Substitutions in a minibinder against peptide deformylase

The target is peptide deformylase from Bacilli.

Target sequence: MTVKAIVTYPAEILEQVCEPVKIFDKKLAKLLTDMYETMIEFDGVGLAAPQIGVNKQIAIVDIDDESGTIELINPEILETSGEQNGIEGCLSFPGLYGEVLRPYYVKIKAYDRKGKPFVMEAEDYLARAIQHEIDHLHGVLFTSKVSKYLDEEELEEVEQND

Starting binder sequence: MQPLPVHRLLLRARRIMRAAERTGGQKAAIRETIEDLREYGAKSSPKIRATLNESIRELEKFL

The two are predicted to dock like this:
């Protein structure tokens, strides 16, 4: 288990479309473990493989709720509905936060580490995190969806009113 | 994805406490987290500081 270095913008890999995973083996299992340890080390609620230099459709999400750690391999969004406005940050853009409008609800299909397909639904913050990480797998960064960036004063105000 | 700074610190505290319950803890990491919570709390509203102080008290149980 190894903490990986975070790839930061403007590294080219962050804007590339990732390749699907075709082989579900021990190397994949090790990568998922390393991604989890990296996400924890950097206090993240999600991490995508390109953020550690791996051009594969692999992401993890853990918002510290009853859903636990969600491993998403070759994820595909099947359905979205509703809207939510919320603040996002990204480990590949240290210190940068912005408001992003996203669907409130998402239904996805993905594969687990053993190559078994599954479908899940998510809402609210979990749906936001999942969509943020899936975007990474297609070279889409949250900065392309930000409507308003928050400076230090605005961040402090949001946190104080929370 | 990364949460806002105060939520990130609270998340770190919860995750460290969960690990400490399983493995006996990493006291240096716990102390460092407590220090970060205190430092951020000193600049925060009374409501935020009270929440951070609750996390500190729980973390101190593992020292």
């Amino acid at each position: 288990m190894t903490v990986k270095a975070i790839v930061t913008y403007p590294a080219e890999i962050l804007e590339q479309v990732c390749e699907p995973v075709k082989i579900f083996d021990k190397k994949l299992a090790k990568l998922l473990t390393d991604m989890y340890e990296t996400m924890i080390e950097f206090d993240g609620v999600g991490l995508a493989a390109p953020q550690i230099g791996v051009n594969k459709q692999i992401a993890i999400v853990d918002i510290d709720d009853e859903s636990g750690t969600i491993e998403l391999i070759n994820p595909e969004i099947l359905e979205t509905s509703g809207e939510q406005n919320g603040i996002e940050g990204c480990l590949s853009f240290p210190g940068l936060y912005g408001e992003v409008l996203r669907p409130y609800y998402v239904k996805i299909k993905a594969y687990d580490r053993k190559g078994k397909p599954f479908v899940m639904e998510a809402e609210d913050y979990l749906a936001r995190a999942i969509q943020h990480e899936i975007d990474h797998l297609h070279g889409v960064l949250f900065t392309s969806k930000v409507s308003k960036y928050l400076d230090e004063e605005e961040l402090e105000e949001v946190e104080q009113n929370d | 994805m990364q949460p806002l700074p105060v939520h990130r610190l609270l998340l770190r505290a919860r995750r460290i406490m969960r690990a400490a319950e399983r493995t006996g803890g990493q006291k240096a990491a716990i102390r460092e987290t407590i220090e970060d919570l205190r430092e951020y709390g000193a600049k925060s509203s009374p409501k935020i500081r009270a929440t951070l102080n609750e996390s500190i008290r729980e973390l101190e149980k593992f020292l």

Every structure and effect described here is a computed prediction, not a measurement.

If the binder is given Lys43Arg, it is predicted to bind the target about as well as before. Neither side chain makes a lasting target contact from this site in the second helix, and the starting design remains the parent.

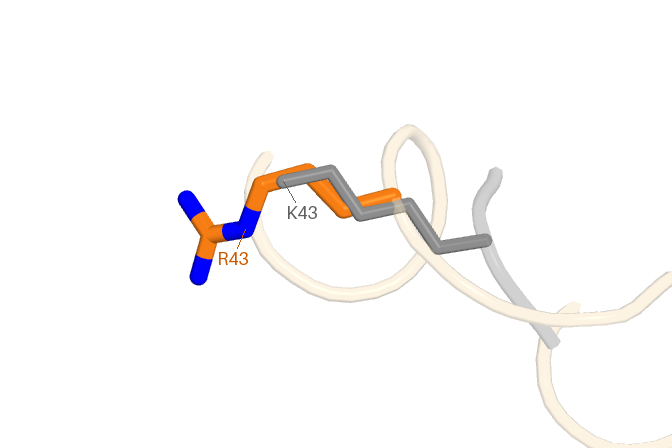
Lys43Arg, with the old side chain gray and the new one orange; target residues, blue in close-ups, are too distant to appear here. In every panel, a dashed line is a polar contact in that particular model; only those that persist from model to model count as bonds in the text.

The next mutant carries Ile48His, and the predicted outcome is essentially no change. In the third helix, isoleucine rests against target Glu159 and Gln160, whereas histidine lies against Glu159 and Asp162 and hydrogen bonds to the Glu159 backbone. The exchange appears even and is not kept.

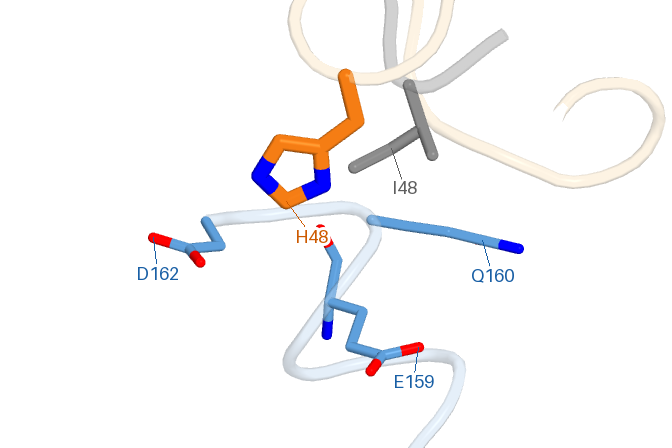
Ile48His beside target Glu159, Gln160 and Asp162.

Gln2Ser probably leaves the binder holding just as tightly in the model. In the N-terminal loop, serine preserves the backbone hydrogen bond with target Gly89 but loses the bond to the Phe42 backbone. Binder Arg8 takes over that bond, giving up its salt bridge to target Asp43. The parent is retained.

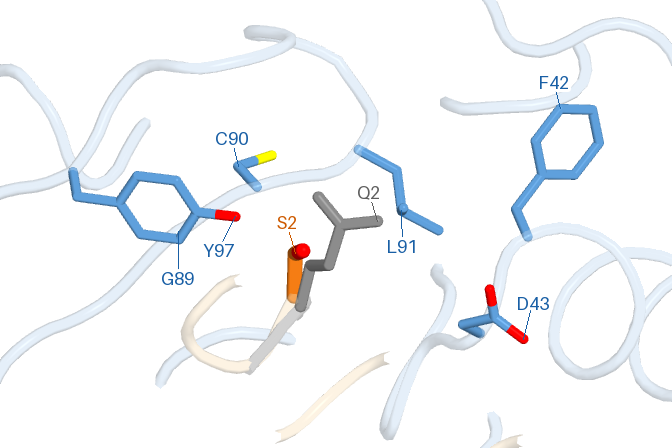
Gln2Ser among target Phe42, Asp43, Gly89, Cys90 and Leu91.

Given Arg15Met and Arg18Lys, the binder is expected to bind far worse. In the first helix, Arg15 touches target Ile40 and hydrogen bonds to the backbones of Gly44 and Asp62, bonds that a methionine side chain cannot donate. The binder shifts, bringing Met15 against target Asp65, while the salt bridge from position 18 moves from target Asp64 to Glu66. Losing the Arg15 anchor is a plausible cause, although neither substitution is tested alone.

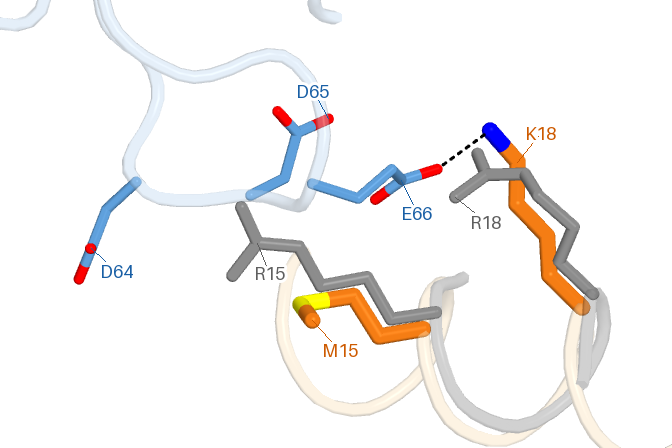
Arg15Met and Arg18Lys near target Asp64, Asp65 and Glu66, with the old binder overlaid on the new pose.

Pro5Lys and Arg18Glu are introduced together, and predicted binding declines steeply. In the parent, Pro5 lies against target Tyr97 and Glu159, and Arg18 pairs with target Asp64. The mutant cannot be placed reliably, so its contacts are unknown. Removing a rigid ring and facing an aspartate with a like charge could both contribute.

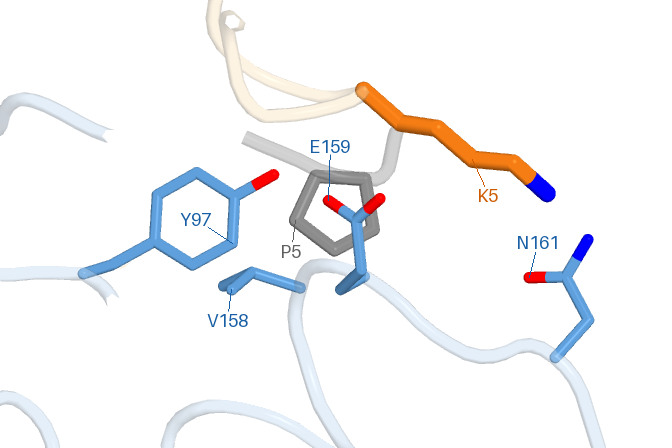
Pro5Lys with target Tyr97, Val158, Glu159 and Asn161.

Pro3Gln with Leu4Pro is predicted to leave the binder attached more tightly. Gln3 keeps the contact with target Val45 and the backbone bond to Tyr97, and also reaches Tyr125. Pro4 adds target Leu155 to the leucine's contacts with Ile87, Tyr97 and Glu159. Binder His7 gains hydrogen bonds to that glutamate as binder Tyr40 and Ile48 release it. Proline may stiffen the loop just before the first helix, but the credit cannot be divided. This mutant becomes the parent.

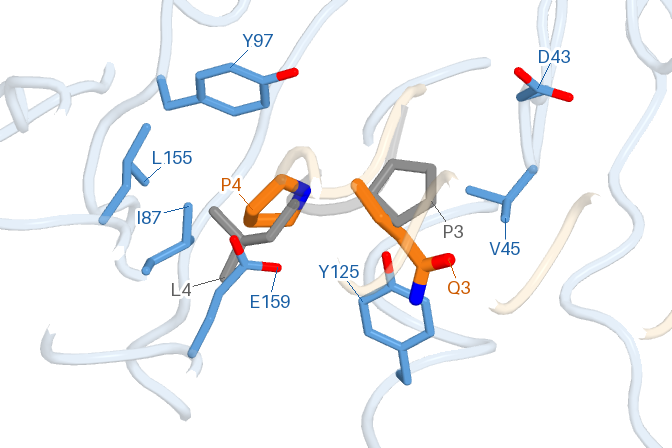
Pro3Gln and Leu4Pro among target Val45, Ile87, Tyr97, Tyr125, Leu155 and Glu159.

If this parent receives Gln2Ile and Arg12Tyr, its predicted binding stays about the same. Ile2 loses the hydrogen bond to target Phe42 but fits against Gly89, Cys90, Leu91 and Tyr97. Tyr12 still touches target Asp43, without a salt bridge, and binder Arg8 again trades its own bridge for a bond to target Phe42. Added packing may offset the lost charge pairs. Neither substitution is kept.

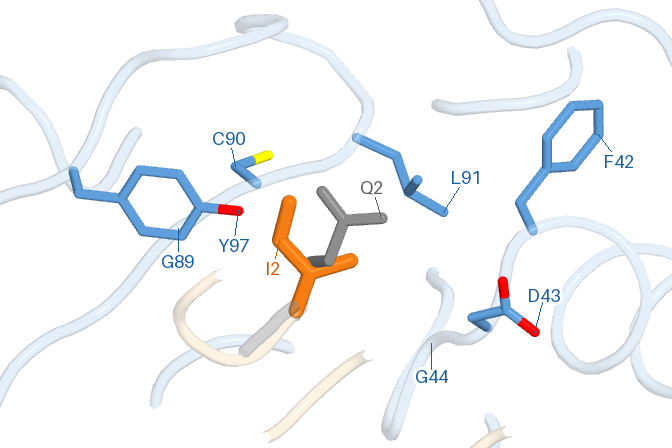
Gln2Ile among target Phe42, Gly89, Cys90, Leu91 and Tyr97.

Glu32Lys is made in the second helix, and the computed outcome is an improvement. Neither residue touches the target consistently, so contacts do not explain the gain, though a more positive binder may suit this acidic target at a distance. Lys32 is carried forward.

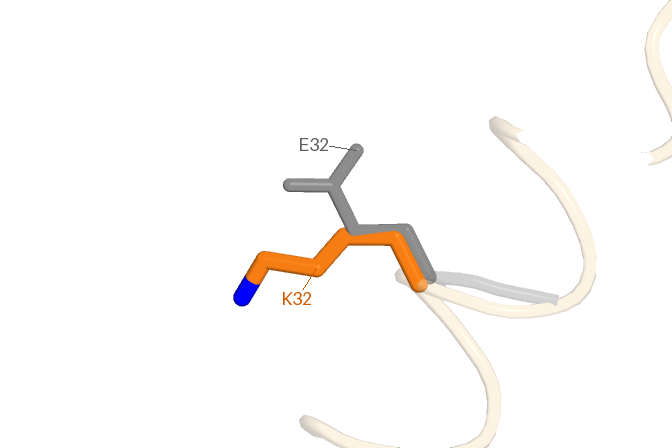
Glu32Lys, with no target residue near enough to be drawn.

Leu11Lys with Arg15Val is expected to leave binding weaker. Leu11 touches target Asp64; lysine keeps that contact, reaches Val45 and hydrogen bonds to the Gly44 backbone. The short Val15, however, only grazes target Ile40 and loses the arginine's bonds to the target backbone. The new lysine contacts apparently fail to compensate.

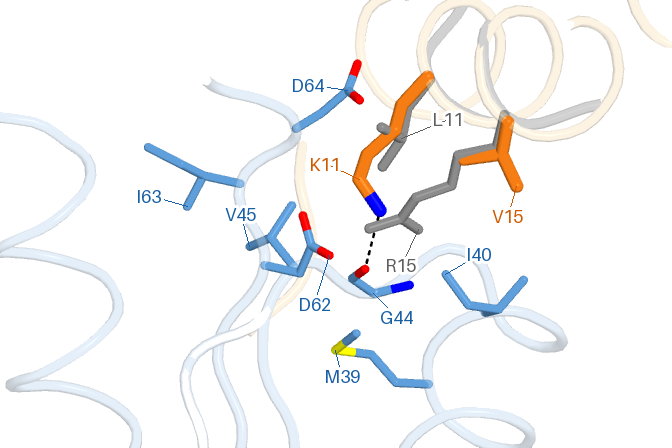
Leu11Lys and Arg15Val near target Ile40, Gly44, Val45, Asp62 and Asp64.

With Gln2Arg and Arg15Glu, the binder is predicted to bind far worse. Arg2 keeps the glutamine's bonds to target Gly89 and Tyr97. Glu15 loses the arginine's partners and, as the binder shifts, meets target Ile63 and Tyr125, close to the like charges of Asp65 and Asp124. Lost anchoring and repulsion at position 15 are the likelier explanation, though Arg2 may contribute.

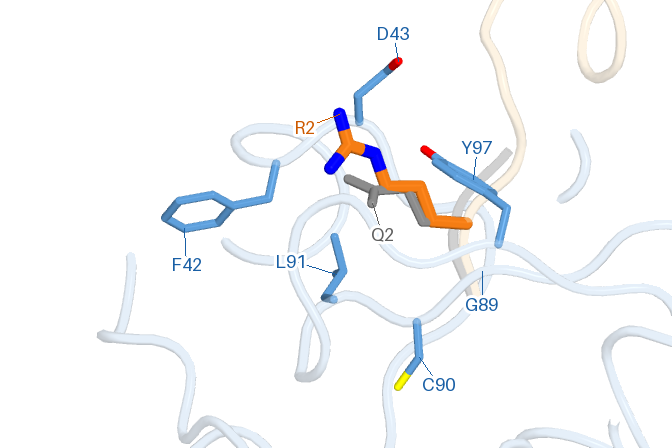
Gln2Arg beside target Gly89, Cys90, Leu91 and Tyr97.

Glu35Lys is introduced next, with no appreciable change in predicted binding, and is not retained. Neither side chain holds a target contact from this second-helix site. Set beside Glu32Lys, the result suggests that added positive charge does not help everywhere.

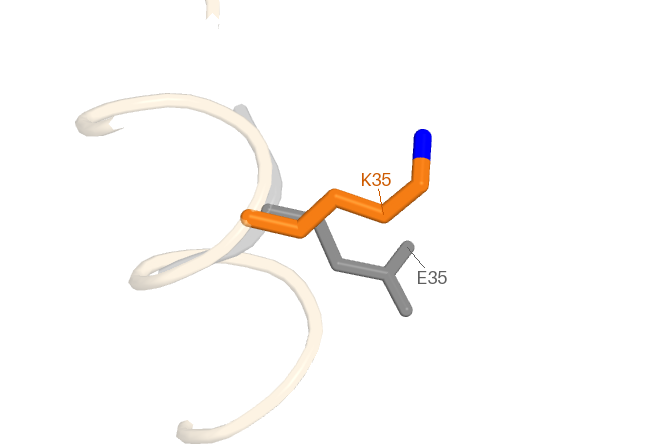
Glu35Lys, with no target residue close enough to show.

Pro4Lys with Leu11Tyr leaves the binder, by prediction, much less tightly bound. Lys4 forms a salt bridge with target Asp162 but gives up the proline's contacts with Tyr97 and Leu155, and binder His7 loses its hydrogen bond to the same aspartate. Tyr11 stays against target Asp64 and adds a bond to the Asp62 backbone. The losses cluster around position 4, which implicates the lysine without clearing the tyrosine.

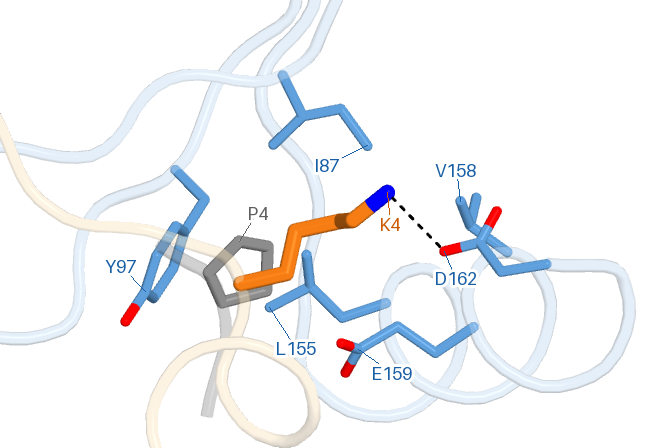
Pro4Lys among target Ile87, Tyr97, Leu155, Val158, Glu159 and Asp162.

If the binder is given Arg8Lys and Arg12Thr, it is expected to bind worse. Both first-helix positions face target Asp43. Lys8 touches it as the arginine does, while Thr12 replaces packing and a salt bridge with a hydrogen bond. A small neutral residue may engage the aspartate less well, although the two effects are not separated.

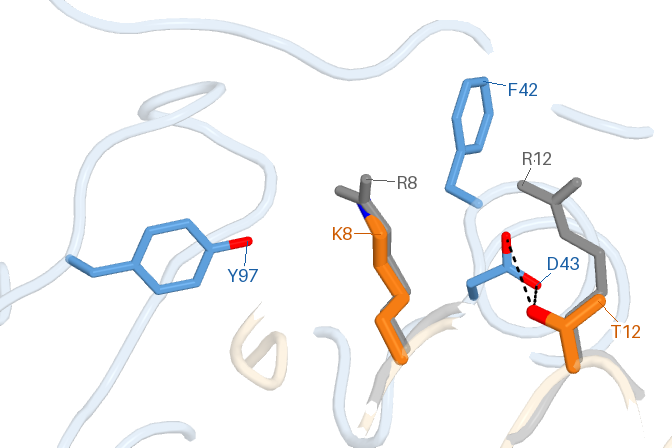
Arg8Lys and Arg12Thr near target Phe42, Asp43 and Tyr97.

Pro5Glu is made alone, and the outcome is a large decline in predicted binding. Proline, at the start of the first helix, rests on target Tyr97, whereas glutamate merely brushes Glu159. Both mutants lacking Pro5 fare badly despite opposite charges there, which suggests that the ring's packing and rigidity matter.

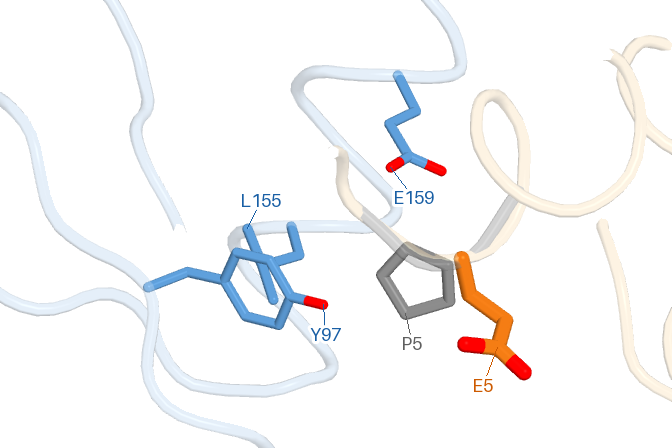
Pro5Glu beside target Tyr97, Leu155 and Glu159.

Leu37Met with Glu60Lys is predicted to leave the binder holding more tightly. These sites, in the second and third helices, have no persistent target contact before or after. Elsewhere, binder Arg8 gains a hydrogen bond to target Tyr97 and binder Pro4 parts from target Ile87, which does not clearly account for the gain. Both substitutions pass into the parent.

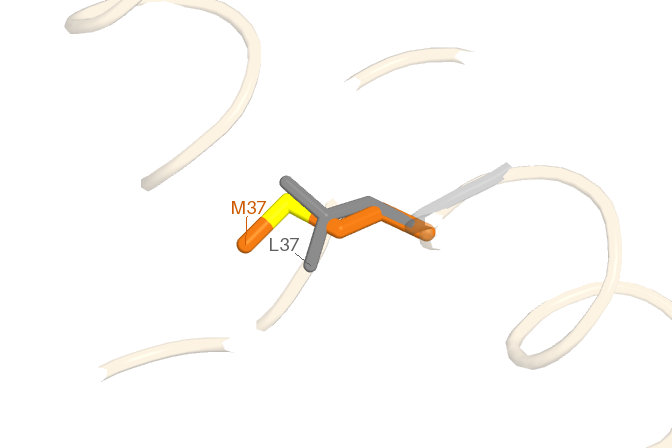
Leu37Met, with no target residue near enough to appear.

Given Met1Tyr and Leu11Tyr, the binder is expected to bind worse. Met1 occupies a pocket formed by target Val45, Glu88, Tyr125, Arg128, Ala129 and His132. Tyr1 keeps these contacts and adds a hydrogen bond to the target's Ile87 backbone, while Tyr11 extends from target Asp64 to Val45 and Ile63. The contacts do not explain the decline, though either ring may be too bulky.

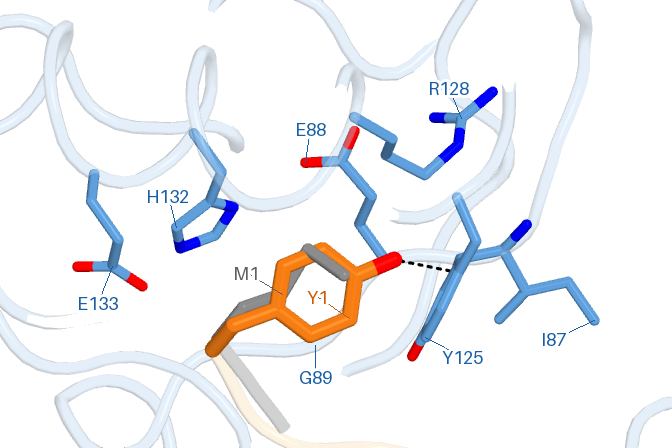
Met1Tyr among target Ile87, Glu88, Tyr125, Arg128, His132 and Glu133.

Arg14Pro and Lys43Phe are made together, and computed binding falls sharply. Pro14 loses the arginine's salt bridge with target Asp64 and, lacking a backbone amide hydrogen, may disrupt the first helix. Binder position 43 scarcely reaches target Glu156 with either side chain, so the proline is the more plausible cause.

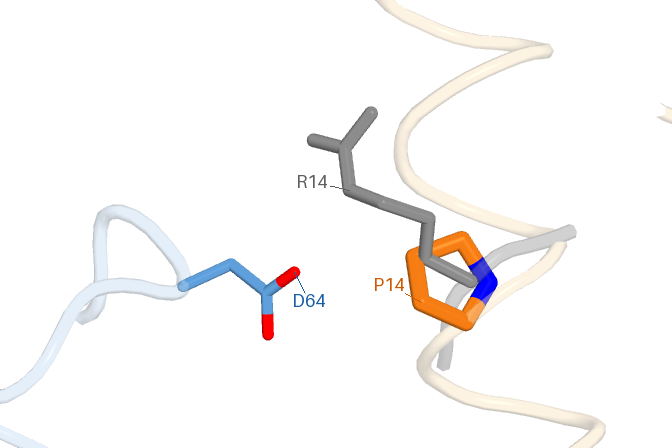
Arg14Pro beside target Asp64.

The best design overall carries Pro3Gln, Leu4Pro, Glu32Lys, Leu37Met and Glu60Lys. It is predicted to bind far better than the starting design, and its interface is modelled with confidence.

Final binder sequence: MQQPPVHRLLLRARRIMRAAERTGGQKAAIRKTIEDMREYGAKSSPKIRATLNESIRELKKFL

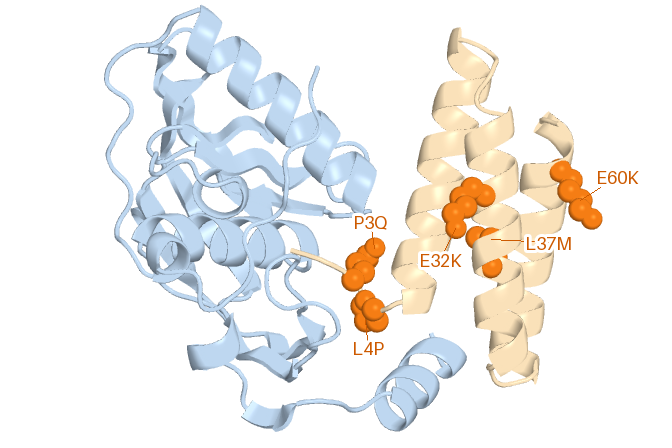
The final complex, with the target pale blue, the binder pale orange and the side chains that differ from the start as orange spheres.

The predictions favor a binder whose N-terminal loop places Met1 in the target's pocket and forms backbone hydrogen bonds with target Val45, Gly46, Gly89, Tyr97 and Glu133. Binder position 2 tolerates glutamine, serine or isoleucine. Gln3, Pro4 and Pro5 are the preferred continuation, setting both rings against target Tyr97, with binder His7 bonding to target Glu159 and Asp162. Along the first helix, the favored pattern is leucine at 11 and arginines at 8, 12, 14 and 18 facing target Asp43 and Asp64, with binder Arg15 reaching the backbones of target Gly44 and Asp62. Away from the interface, binder Lys32 and the pair Met37 and Lys60 are favored.

The clearest thing to avoid is replacing binder Pro5 with a charged residue. On the less direct evidence of paired substitutions, the predictions also disfavor removing Arg15, lysine at 4, tyrosine at 1 or 11, lysine at 8 with threonine at 12, proline at 14, and acidic side chains facing the target's aspartates.